Target, the secreted fungal LysM effector Vd2LysM (possibly a single domain of it): MRPDVFVLFTAFLGPAAAYRRTCSHTGKGEGWYIIRRGDNFNAVAADFCTSTNVLTEWNHISTITDNMVNTKIKVPCRWNAGKQRDCLKDQKSSNGWYHIVSGDELKDIAYDFCTTSGSLAGMNGISNPDYIKANTDIVVPCSWN

Starting design, a 66-residue helical minibinder: MREDLLAIGFTEEQVDAIEEVYEELVEEGDSAYNELKERLGLSVAQILKLKHVVYRHEERLEEEAQ

A model of the two together, with the target as the first chain:
């Protein structure tokens, strides 16, 4: 049951992303992200494997403000349409779990999680990066979940 | 949302538990997902699918509020 404390003195924040943010591809490694209530500028940048400086330059903004909710900003958009990957954060670290599905390649997983296949292989004790098993879990960097 | 969760393989009892903690999933994020995972014995795969369903549900609610 939800406690009534949310009604009394706590302002309800809009939904923060409970999952990694997605973008709508426009091509050439770029896309649009729709600003949601409660977005943190650093968290948005991290989800798209970029920096606030890049987003500032691309969009001519200094930060994300409440009046931008439901507007679009241009972001690097690395993943194929429909193939964005998310993780389940380990609350004790900056890492989390990803579930490998059929067709995944370690280099593509690494690219989605803002790292390299060599780093992922090292994190997971994978001796041959070309042979990953579908339906197994691996540790990935999992920054803002 | 209930129909989407049943379609991806959650049991009715699991959906009841998910609905009971829905606000925590939205507000607390992965902390709440980890607690739910442990309580229900869910896999990482199931949690990632659940996160996707919650995201789409919240997206629809925001569109309707516009």
């Amino acid at each position: 049951m939800r406690p009534d404390v949310f009604v009394l003195f706590t302002a309800f924040l809009g939904p923060a992303a409970a999952y990694r943010r997605t973008c709508s591809h426009t091509g050439k490694g770029e896309g649009w992200y729709i600003i949601r209530r409660g977005d943190n500028f650093n968290a948005v940048a991290a989800d798209f494997c970029t920096s606030t400086n890049v987003l500032t330059e691309w969009n001519h903004i200094s930060t994300i403000t409440d009046n931008m909710v439901n507007t679009k900003i241009k972001v690097p958009c690395r993943w194929n349409a429909g193939k964005q990957r998310d993780c389940l954060k380990d609350q004790k670290s900056s890492n989390g779990w990803y579930h490998i599905v059929s067709g995944d390649e370690l280099k593509d997983i690494a690219y989605d999680f803002c790292t390299t296949s060599g780093s992922l292989a090292g994190m997971n004790g994978i001796s041959n990066p070309d042979y990953i098993k579908a339906n197994t879990d691996i540790v990935v960097p999992c920054s803002w979940n | 949302m209930r129909e989407d969760l049943l379609a991806i393989g959650f049991t009715e009892e699991q959906v009841d538990a998910i609905e009971e903690v829905y606000e925590e999933l939205v507000e607390e994020g992965d902390s709440a997902y980890n607690e739910l995972k442990e309580r229900l014995g869910l896999s990482v795969a199931q949690i990632l699918k659940l996160k996707h369903v919650v995201y789409r549900h919240e997206e629809r609610l925001e569109e309707e509020a516009q």

The starting design met the target mainly through its third and fourth helices. Binder Asp30, Asn34, Lys37, Ile47, Leu48 and Lys51 gathered around the target loop from Asp86 to Lys89, while binder Val44 and Ala45 lay against strand residues Trp97, His99 and Asp137. The far end of helix 4 reached target Tyr19, Thr22, Arg36 and Asn70, and helix 2 touched target Arg2 and Phe6.

No affinity was measured, and every structure and outcome here is a computed prediction. Each step mutated the baseline, meaning the best binder up to that point.

## Step 1: Glu27Asp/Glu62Lys

Against the baseline, Glu27Asp/Glu62Lys was predicted to be roughly equivalent. Asp27 lost the glutamate's contact with target Phe6, and Lys62 replaced a salt bridge to target Arg36 with a nearby like charge. The binder also settled somewhat differently. That the charge reversal was tolerated suggested the salt bridge was dispensable. The starting design remained the baseline.

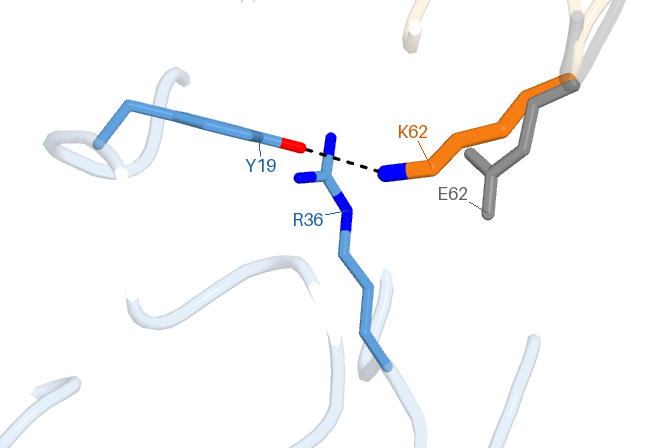
Glu62Lys near target Tyr19 and Arg36, with the old binder laid onto the new pose; in the close-ups, old side chains are gray, new ones orange and target residues blue. Each close-up shows one of several predicted models, with close polar atoms joined by dashes; the discussion ignores those that don't recur across predictions.

## Step 2: Tyr55Ala

Set against the baseline, Tyr55Ala showed superior predicted binding. Alanine gave up the tyrosine's hydrogen bond to target Thr22 but still touched target Tyr19. Binder Tyr33 gained contact with target Ala18, including a backbone hydrogen bond, and binder Glu58 reached Tyr19. The binder's Lys51 lost Tyr19, and its Gln66 lost a hydrogen bond to target Asn70. Removing the bulky ring may have let the helices sit better around Ala18 and Tyr19. This variant became the baseline.

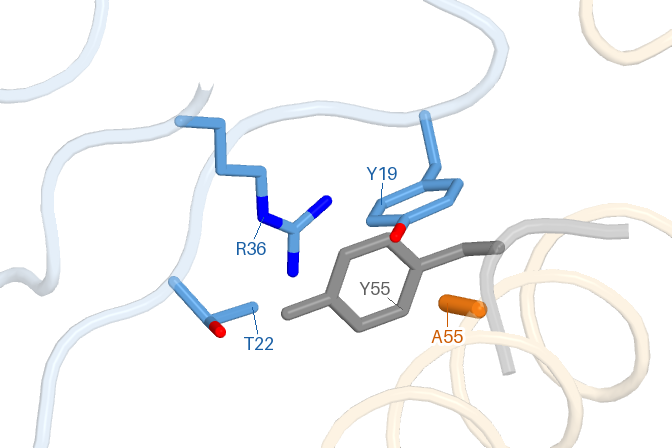
Tyr55Ala with target Tyr19, Thr22 and Arg36.

## Step 3: Asn34Gln/Val44Ile/His57Tyr/Glu59Arg

Asn34Gln/Val44Ile/His57Tyr/Glu59Arg left predicted binding essentially unaltered. The larger Ile44 kept target Trp97 and Asp137 and also reached Leu88. Gln34, however, lost the asparagine's hydrogen bond to the backbone of target Lys89 and only grazed Leu88. Position 57 stayed off the interface and position 59 at its fringe. Gains and losses may have cancelled, and nothing was kept.

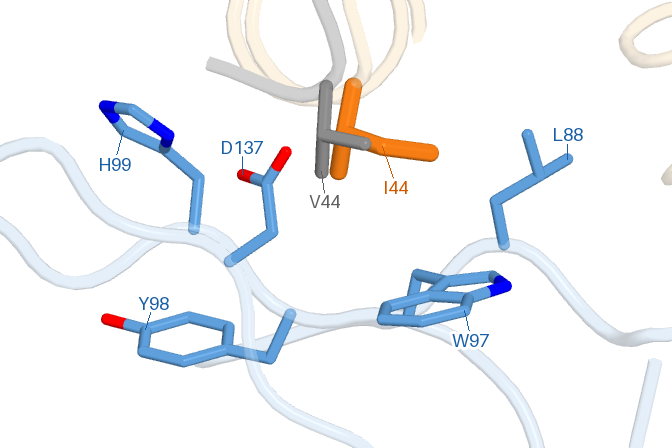
Val44Ile with target Leu88, Trp97 and Asp137.

## Step 4: Glu28Phe/Asp30Gln

Predicted affinity for Glu28Phe/Asp30Gln was compromised. Phe28 found a new contact with target Phe9. Asp30 had touched target Leu88 and hydrogen-bonded to Asn145 and the Lys89 backbone, whereas Gln30 merely rested against Lys89 and Asn145. Either mutation could have been responsible, and both were dropped.

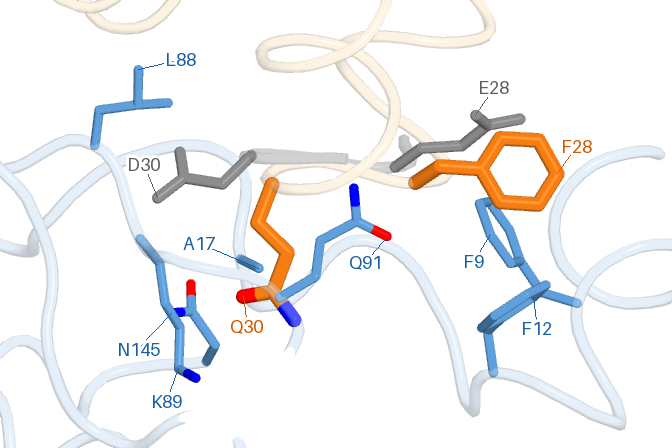
Asp30Gln and Glu28Phe with target Phe9, Leu88, Lys89 and Asn145.

## Step 5: Val26Gly/Asp30Ser/Ala45Thr/Leu61Phe

Val26Gly/Asp30Ser/Ala45Thr/Leu61Phe yielded a binder expected to grip far less firmly than the baseline. No reliable complex emerged, so its contacts could not be read. Previously, Asp30 had held the target's Lys89 loop and Ala45 had touched target His99, while Val26 was marginal and Leu61 made no lasting contact. Glycine and threonine both suit helices poorly, which may have mattered. The baseline stood.

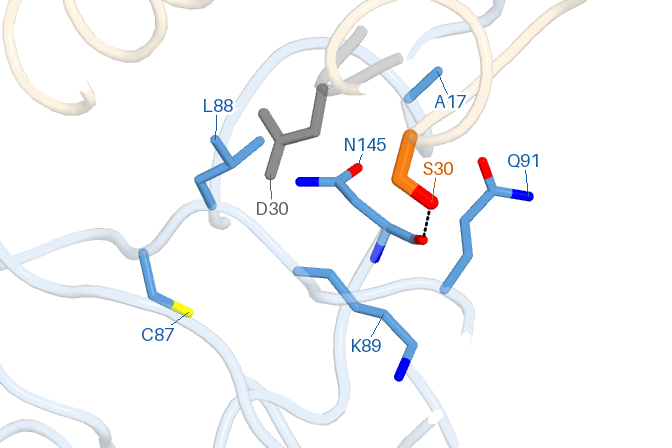
Asp30Ser with target Leu88, Lys89 and Asn145.

## Step 6: Ala45Met/Leu61Lys

The computed verdict on Ala45Met/Leu61Lys was greatly reduced binding, again without a trustworthy placement. Of the original residues, only Ala45 had consistently touched the target, so methionine crowding target His99 was a plausible cause. An effect of Lys61 on the binder's own fold could not be excluded. Neither was kept.

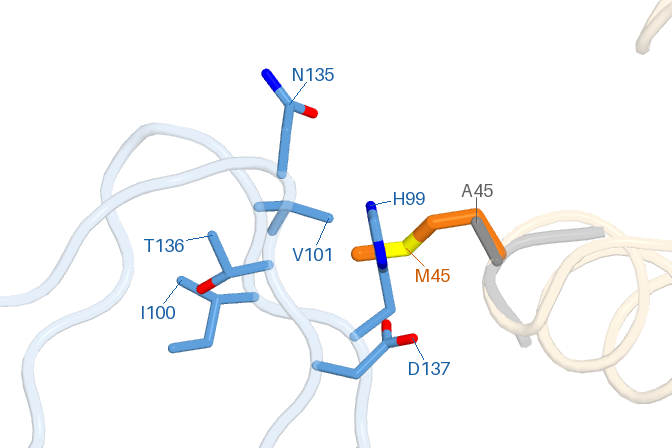
Ala45Met, laid onto the earlier design's pose, near target His99 and Asp137.

## Step 7: Ala45His/Leu48Phe

Ala45His/Leu48Phe came out far worse than the baseline in prediction, and the complex could not be modelled with confidence. Ala45 and Leu48 had shared target His99, with Leu48 also touching Cys87 and Tyr98. Rings on neighboring helical turns may have overfilled that space. The pair was discarded.

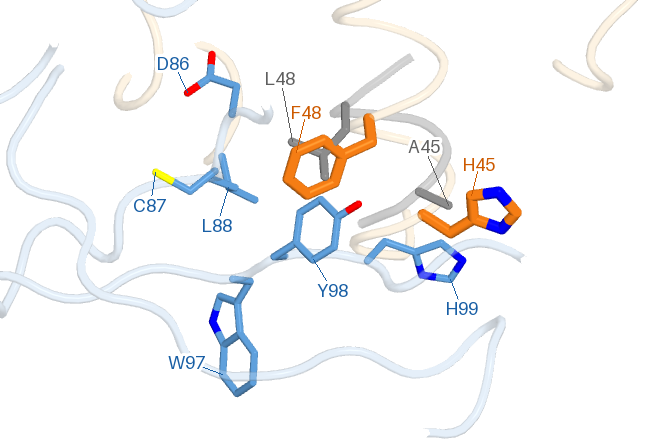
Leu48Phe and Ala45His with target Cys87, Tyr98 and His99.

## Step 8: Glu23Met/Asp30Glu

When Glu23Met/Asp30Glu was set against the baseline, its modelled binding was far inferior. Position 23 had no persistent contact before or after. Glu30 kept the hydrogen bond to the target Lys89 backbone but exchanged Leu88 and Asn145 for Ala18. The binder moved, and its Lys51 gained a hydrogen bond to the Ala18 backbone while its Tyr33 lost one. The longer acid may have displaced it, although Glu30 was not tested alone. The baseline was retained.

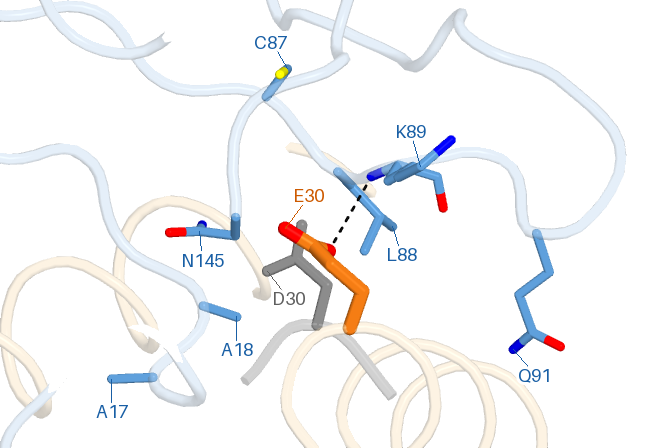
Asp30Glu with target Ala18, Leu88, Lys89 and Asn145.

## Step 9: Leu25Ile/Glu62Ile

Leu25Ile/Glu62Ile produced tighter predicted binding. Position 25 only brushed target Ala18 with either side chain. Ile62 traded the salt bridge to target Arg36 for packing against that residue, and binder Glu59 gained contact and a hydrogen bond with target Tyr19. Arginine offers a hydrocarbon stem as well as a charge, so a nonpolar neighbor can suit it. The visible changes clustered near position 62, but the mutations were not separated. Both entered the baseline.

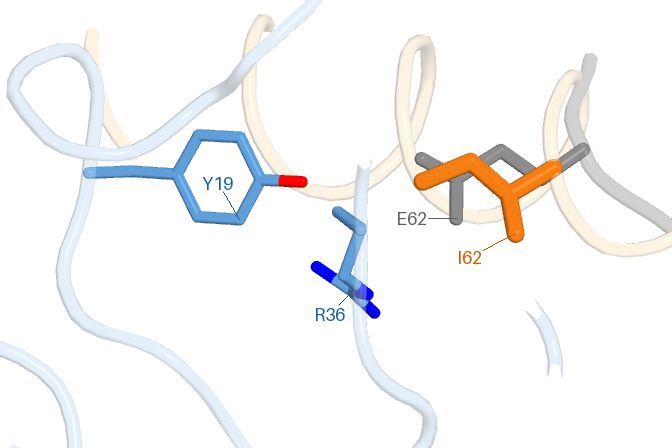
Glu62Ile with target Tyr19 and Arg36.

## Step 10: Gly29Met/Lys37Ile/Ile47Thr/Leu61Arg

For Gly29Met/Lys37Ile/Ile47Thr/Leu61Arg, computed affinity was severely compromised, with no dependable binding mode. Lys37 and Ile47 had both covered target Leu88, and loop residue Gly29 had lightly touched target Ala17 and Ala18. Disturbed packing around Leu88 or a loop deprived of glycine's flexibility were possible causes, as was the change at position 61. None was carried forward.

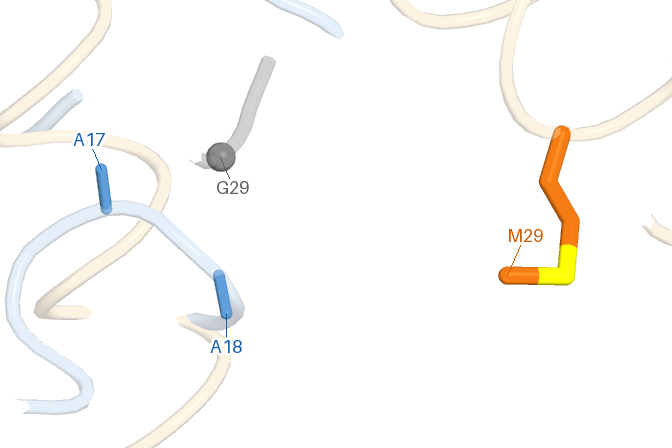
Gly29Met, laid onto the earlier design's pose, beside target Ala17 and Ala18.

## Step 11: Lys51Arg

Lys51Arg gave a binder predicted to hold the target less firmly than the baseline. Arginine preserved the salt bridge to target Asp86 and the hydrogen bond to the Cys87 backbone, and also reached Ala18 and Tyr19. Meanwhile, binder Asp30 lost target Leu88 and its hydrogen bonds to Lys89 and Asn145. The larger head group seemed to gain local contacts at the expense of the wider fit, so lysine stayed.

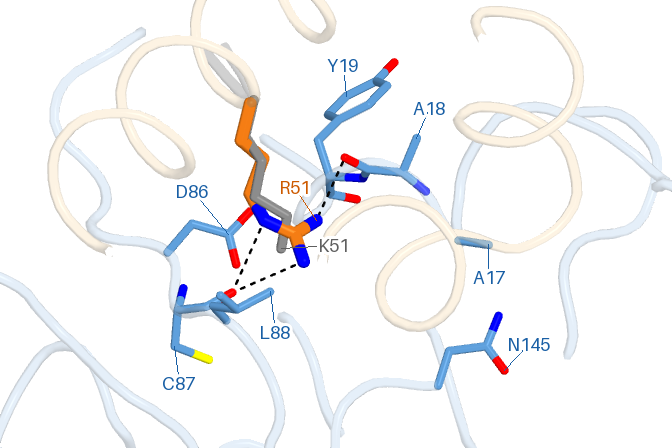
Lys51Arg with target Ala18, Tyr19, Asp86 and Cys87.

## Step 12: Leu48Phe

For Leu48Phe alone, the predicted verdict was sharply reduced binding. The ring kept target Cys87 and Tyr98 and added Asp86 and Leu88, but lost His99. Farther along the helix, binder Glu59 lost its hydrogen bond to target Tyr19 and its salt bridge to Arg36. Phenylalanine probably fitted poorly enough to unsettle helix 4, which could also have contributed in step 7. Leucine was retained.

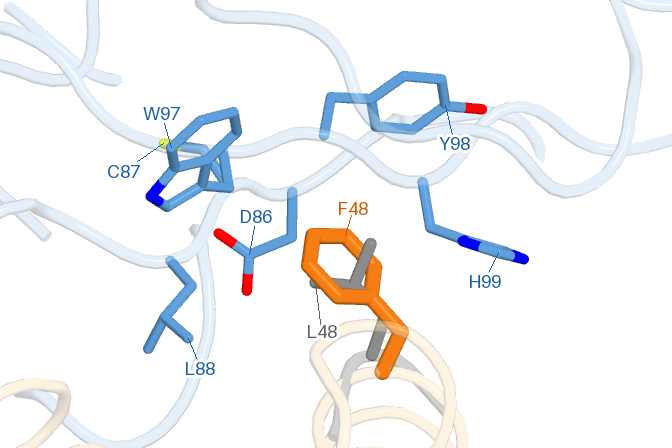
Leu48Phe with target Asp86, Cys87, Leu88, Tyr98 and His99.

## Step 13: Asn34Phe/Lys37Gln/Leu48Val/Gln66Leu

Relative to the baseline, Asn34Phe/Lys37Gln/Leu48Val/Gln66Leu was computed to be far worse, and no credible docked structure resulted. The side chains of Phe34 and Leu66 could not make the hydrogen bonds their predecessors had offered target Lys89 and Asn70. Gln37 altered a partner of target Leu88, and valine may have been too short to replace Leu48. No single cause could be assigned, and the set was dropped.

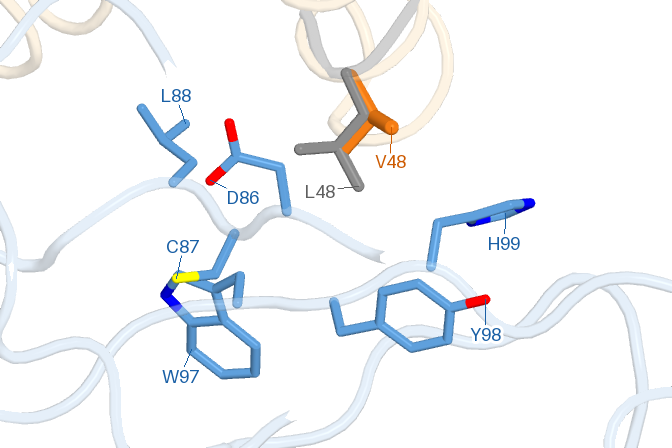
Leu48Val, laid onto the earlier design's pose, with target Cys87, Tyr98 and His99.

## Step 14: Tyr33His

Beside the baseline, Tyr33His was nearly indistinguishable in predicted binding. Histidine still lay against target Ala18 but lost the hydrogen bond to its backbone, suggesting that this bond added little while a ring remained there. Tyrosine stayed.

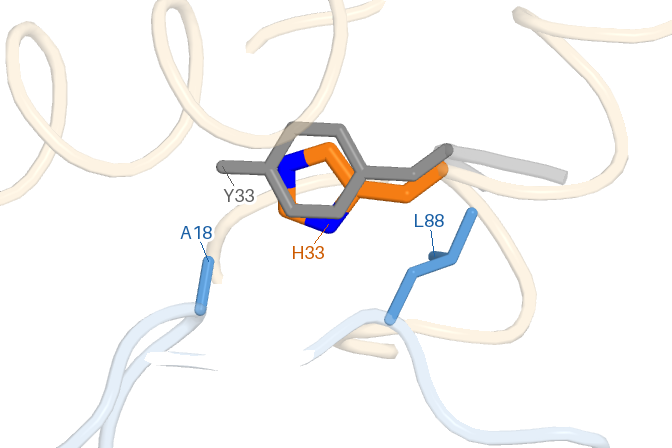
Tyr33His with target Ala18 and Leu88.

## Step 15: Glu27Asp/Glu28Asp/Ser31Leu/Ile62Trp

What Glu27Asp/Glu28Asp/Ser31Leu/Ile62Trp produced was tighter modelled binding. The aspartates had little or no contact with the target. Leu31 rested against target Gln91, which serine had only skimmed. Trp62 kept target Arg36, extended to Ile34 and hydrogen-bonded to Asn70. An indole combines a broad nonpolar face with an NH donor, a good match for such a mixed patch. Positions 31 and 62 were the likeliest contributors, though neither was isolated. All four mutations joined the baseline.

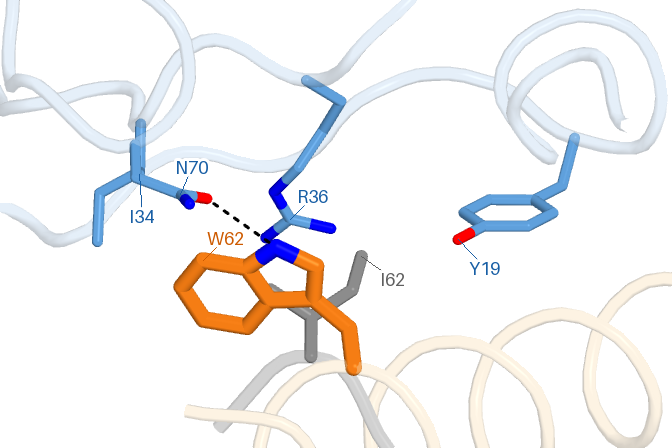
Ile62Trp with target Ile34, Arg36 and Asn70.

## Step 16: Asp30Tyr

Predicted affinity for Asp30Tyr was about unaltered. Tyrosine gave up target Leu88 and the hydrogen bond to the Lys89 backbone, but still touched Lys89 and reached Ala16 and Gln91. The new surface may have compensated, and aspartate was evidently not essential in this background. The baseline did not change.

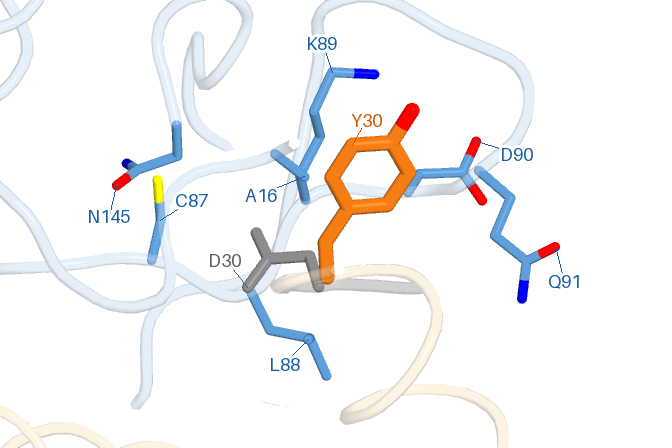
Asp30Tyr with target Ala16, Leu88, Lys89 and Gln91.

## Step 17: Val26Leu/Asp30Asn

Val26Leu/Asp30Asn yielded a binder expected to grip about as firmly as the baseline. Leu26 reached target Arg2, whereas valine had grazed Ala17 and Ala18. Asn30 kept only its contact with target Lys89, without the hydrogen bond. Binder Leu31 also lost target Gln91, and binder Asn34 lost Leu88. The contacts did not explain why these losses cost so little. Neither mutation was kept.

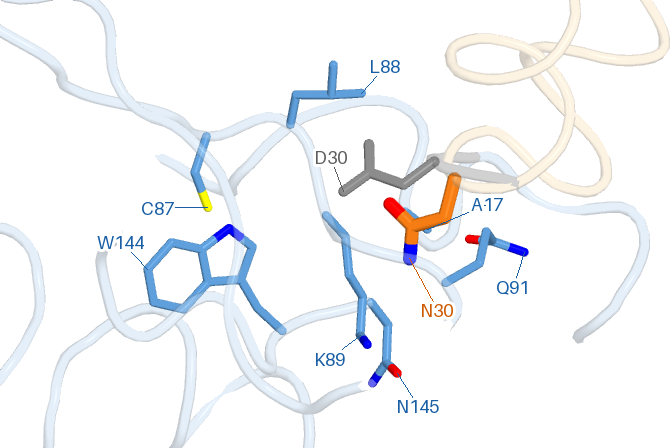
Asp30Asn with target Leu88, Lys89 and Gln91.

## The resulting design and the target's preferences

The best design was the step 15 variant: MREDLLAIGFTEEQVDAIEEVYEEIVDDGDLAYNELKERLGLSVAQILKLKHVVARHEERLWEEAQ

It carried Leu25Ile/Glu27Asp/Glu28Asp/Ser31Leu/Tyr55Ala/Glu62Trp, was predicted to bind far better than the start, and had a confidently modelled interface.

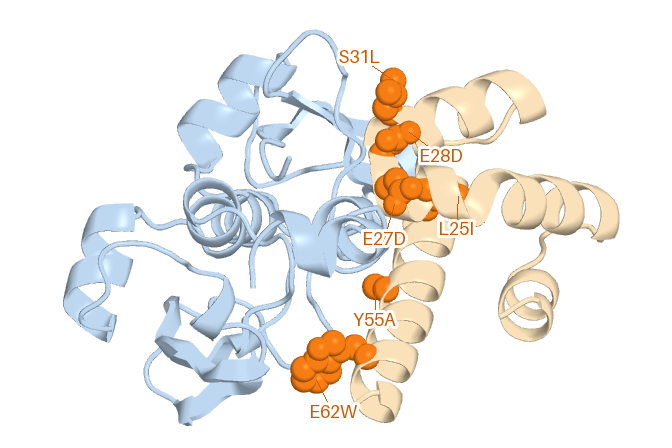
The final complex, with the target pale blue, the binder pale orange and side chains that differ from the start as orange spheres.

At the center of the site, the predictions favored the original binder residues. Leu48 fitted against target Cys87, Tyr98 and His99, and Lys51 paired with target Asp86 and the Cys87 backbone. Phenylalanine at 48 and arginine at 51 each weakened predicted binding on their own, despite touching more of the target. Binder Asn34, Lys37 and Ile47 covered target Leu88, and Val44 and Ala45 met the target's strands. Every variant that enlarged Ala45 or replaced Lys37, Ile47 or Leu61 fared badly, although always alongside other mutations.

Binder position 30 was less clear-cut. Tyrosine and asparagine were tolerated in the final background, while glutamine, glutamate and serine appeared only in earlier, unfavorable combinations. Aspartate, hydrogen-bonded to the target Lys89 backbone, remained a reasonable default.

The predicted gains came around the edges. The models favored a small residue at binder position 55 beside target Tyr19, with Glu59 bonding to Tyr19 and Arg36, and accepted either tyrosine or histidine at 33 against target Ala18. As part of combinations, they also favored leucine at 31 against target Gln91 and a large, mostly nonpolar residue at 62, with tryptophan spanning target Ile34, Arg36 and Asn70. Overall, they favored extending those outer contacts while avoiding extra bulk at positions 45, 48, 51 and 55.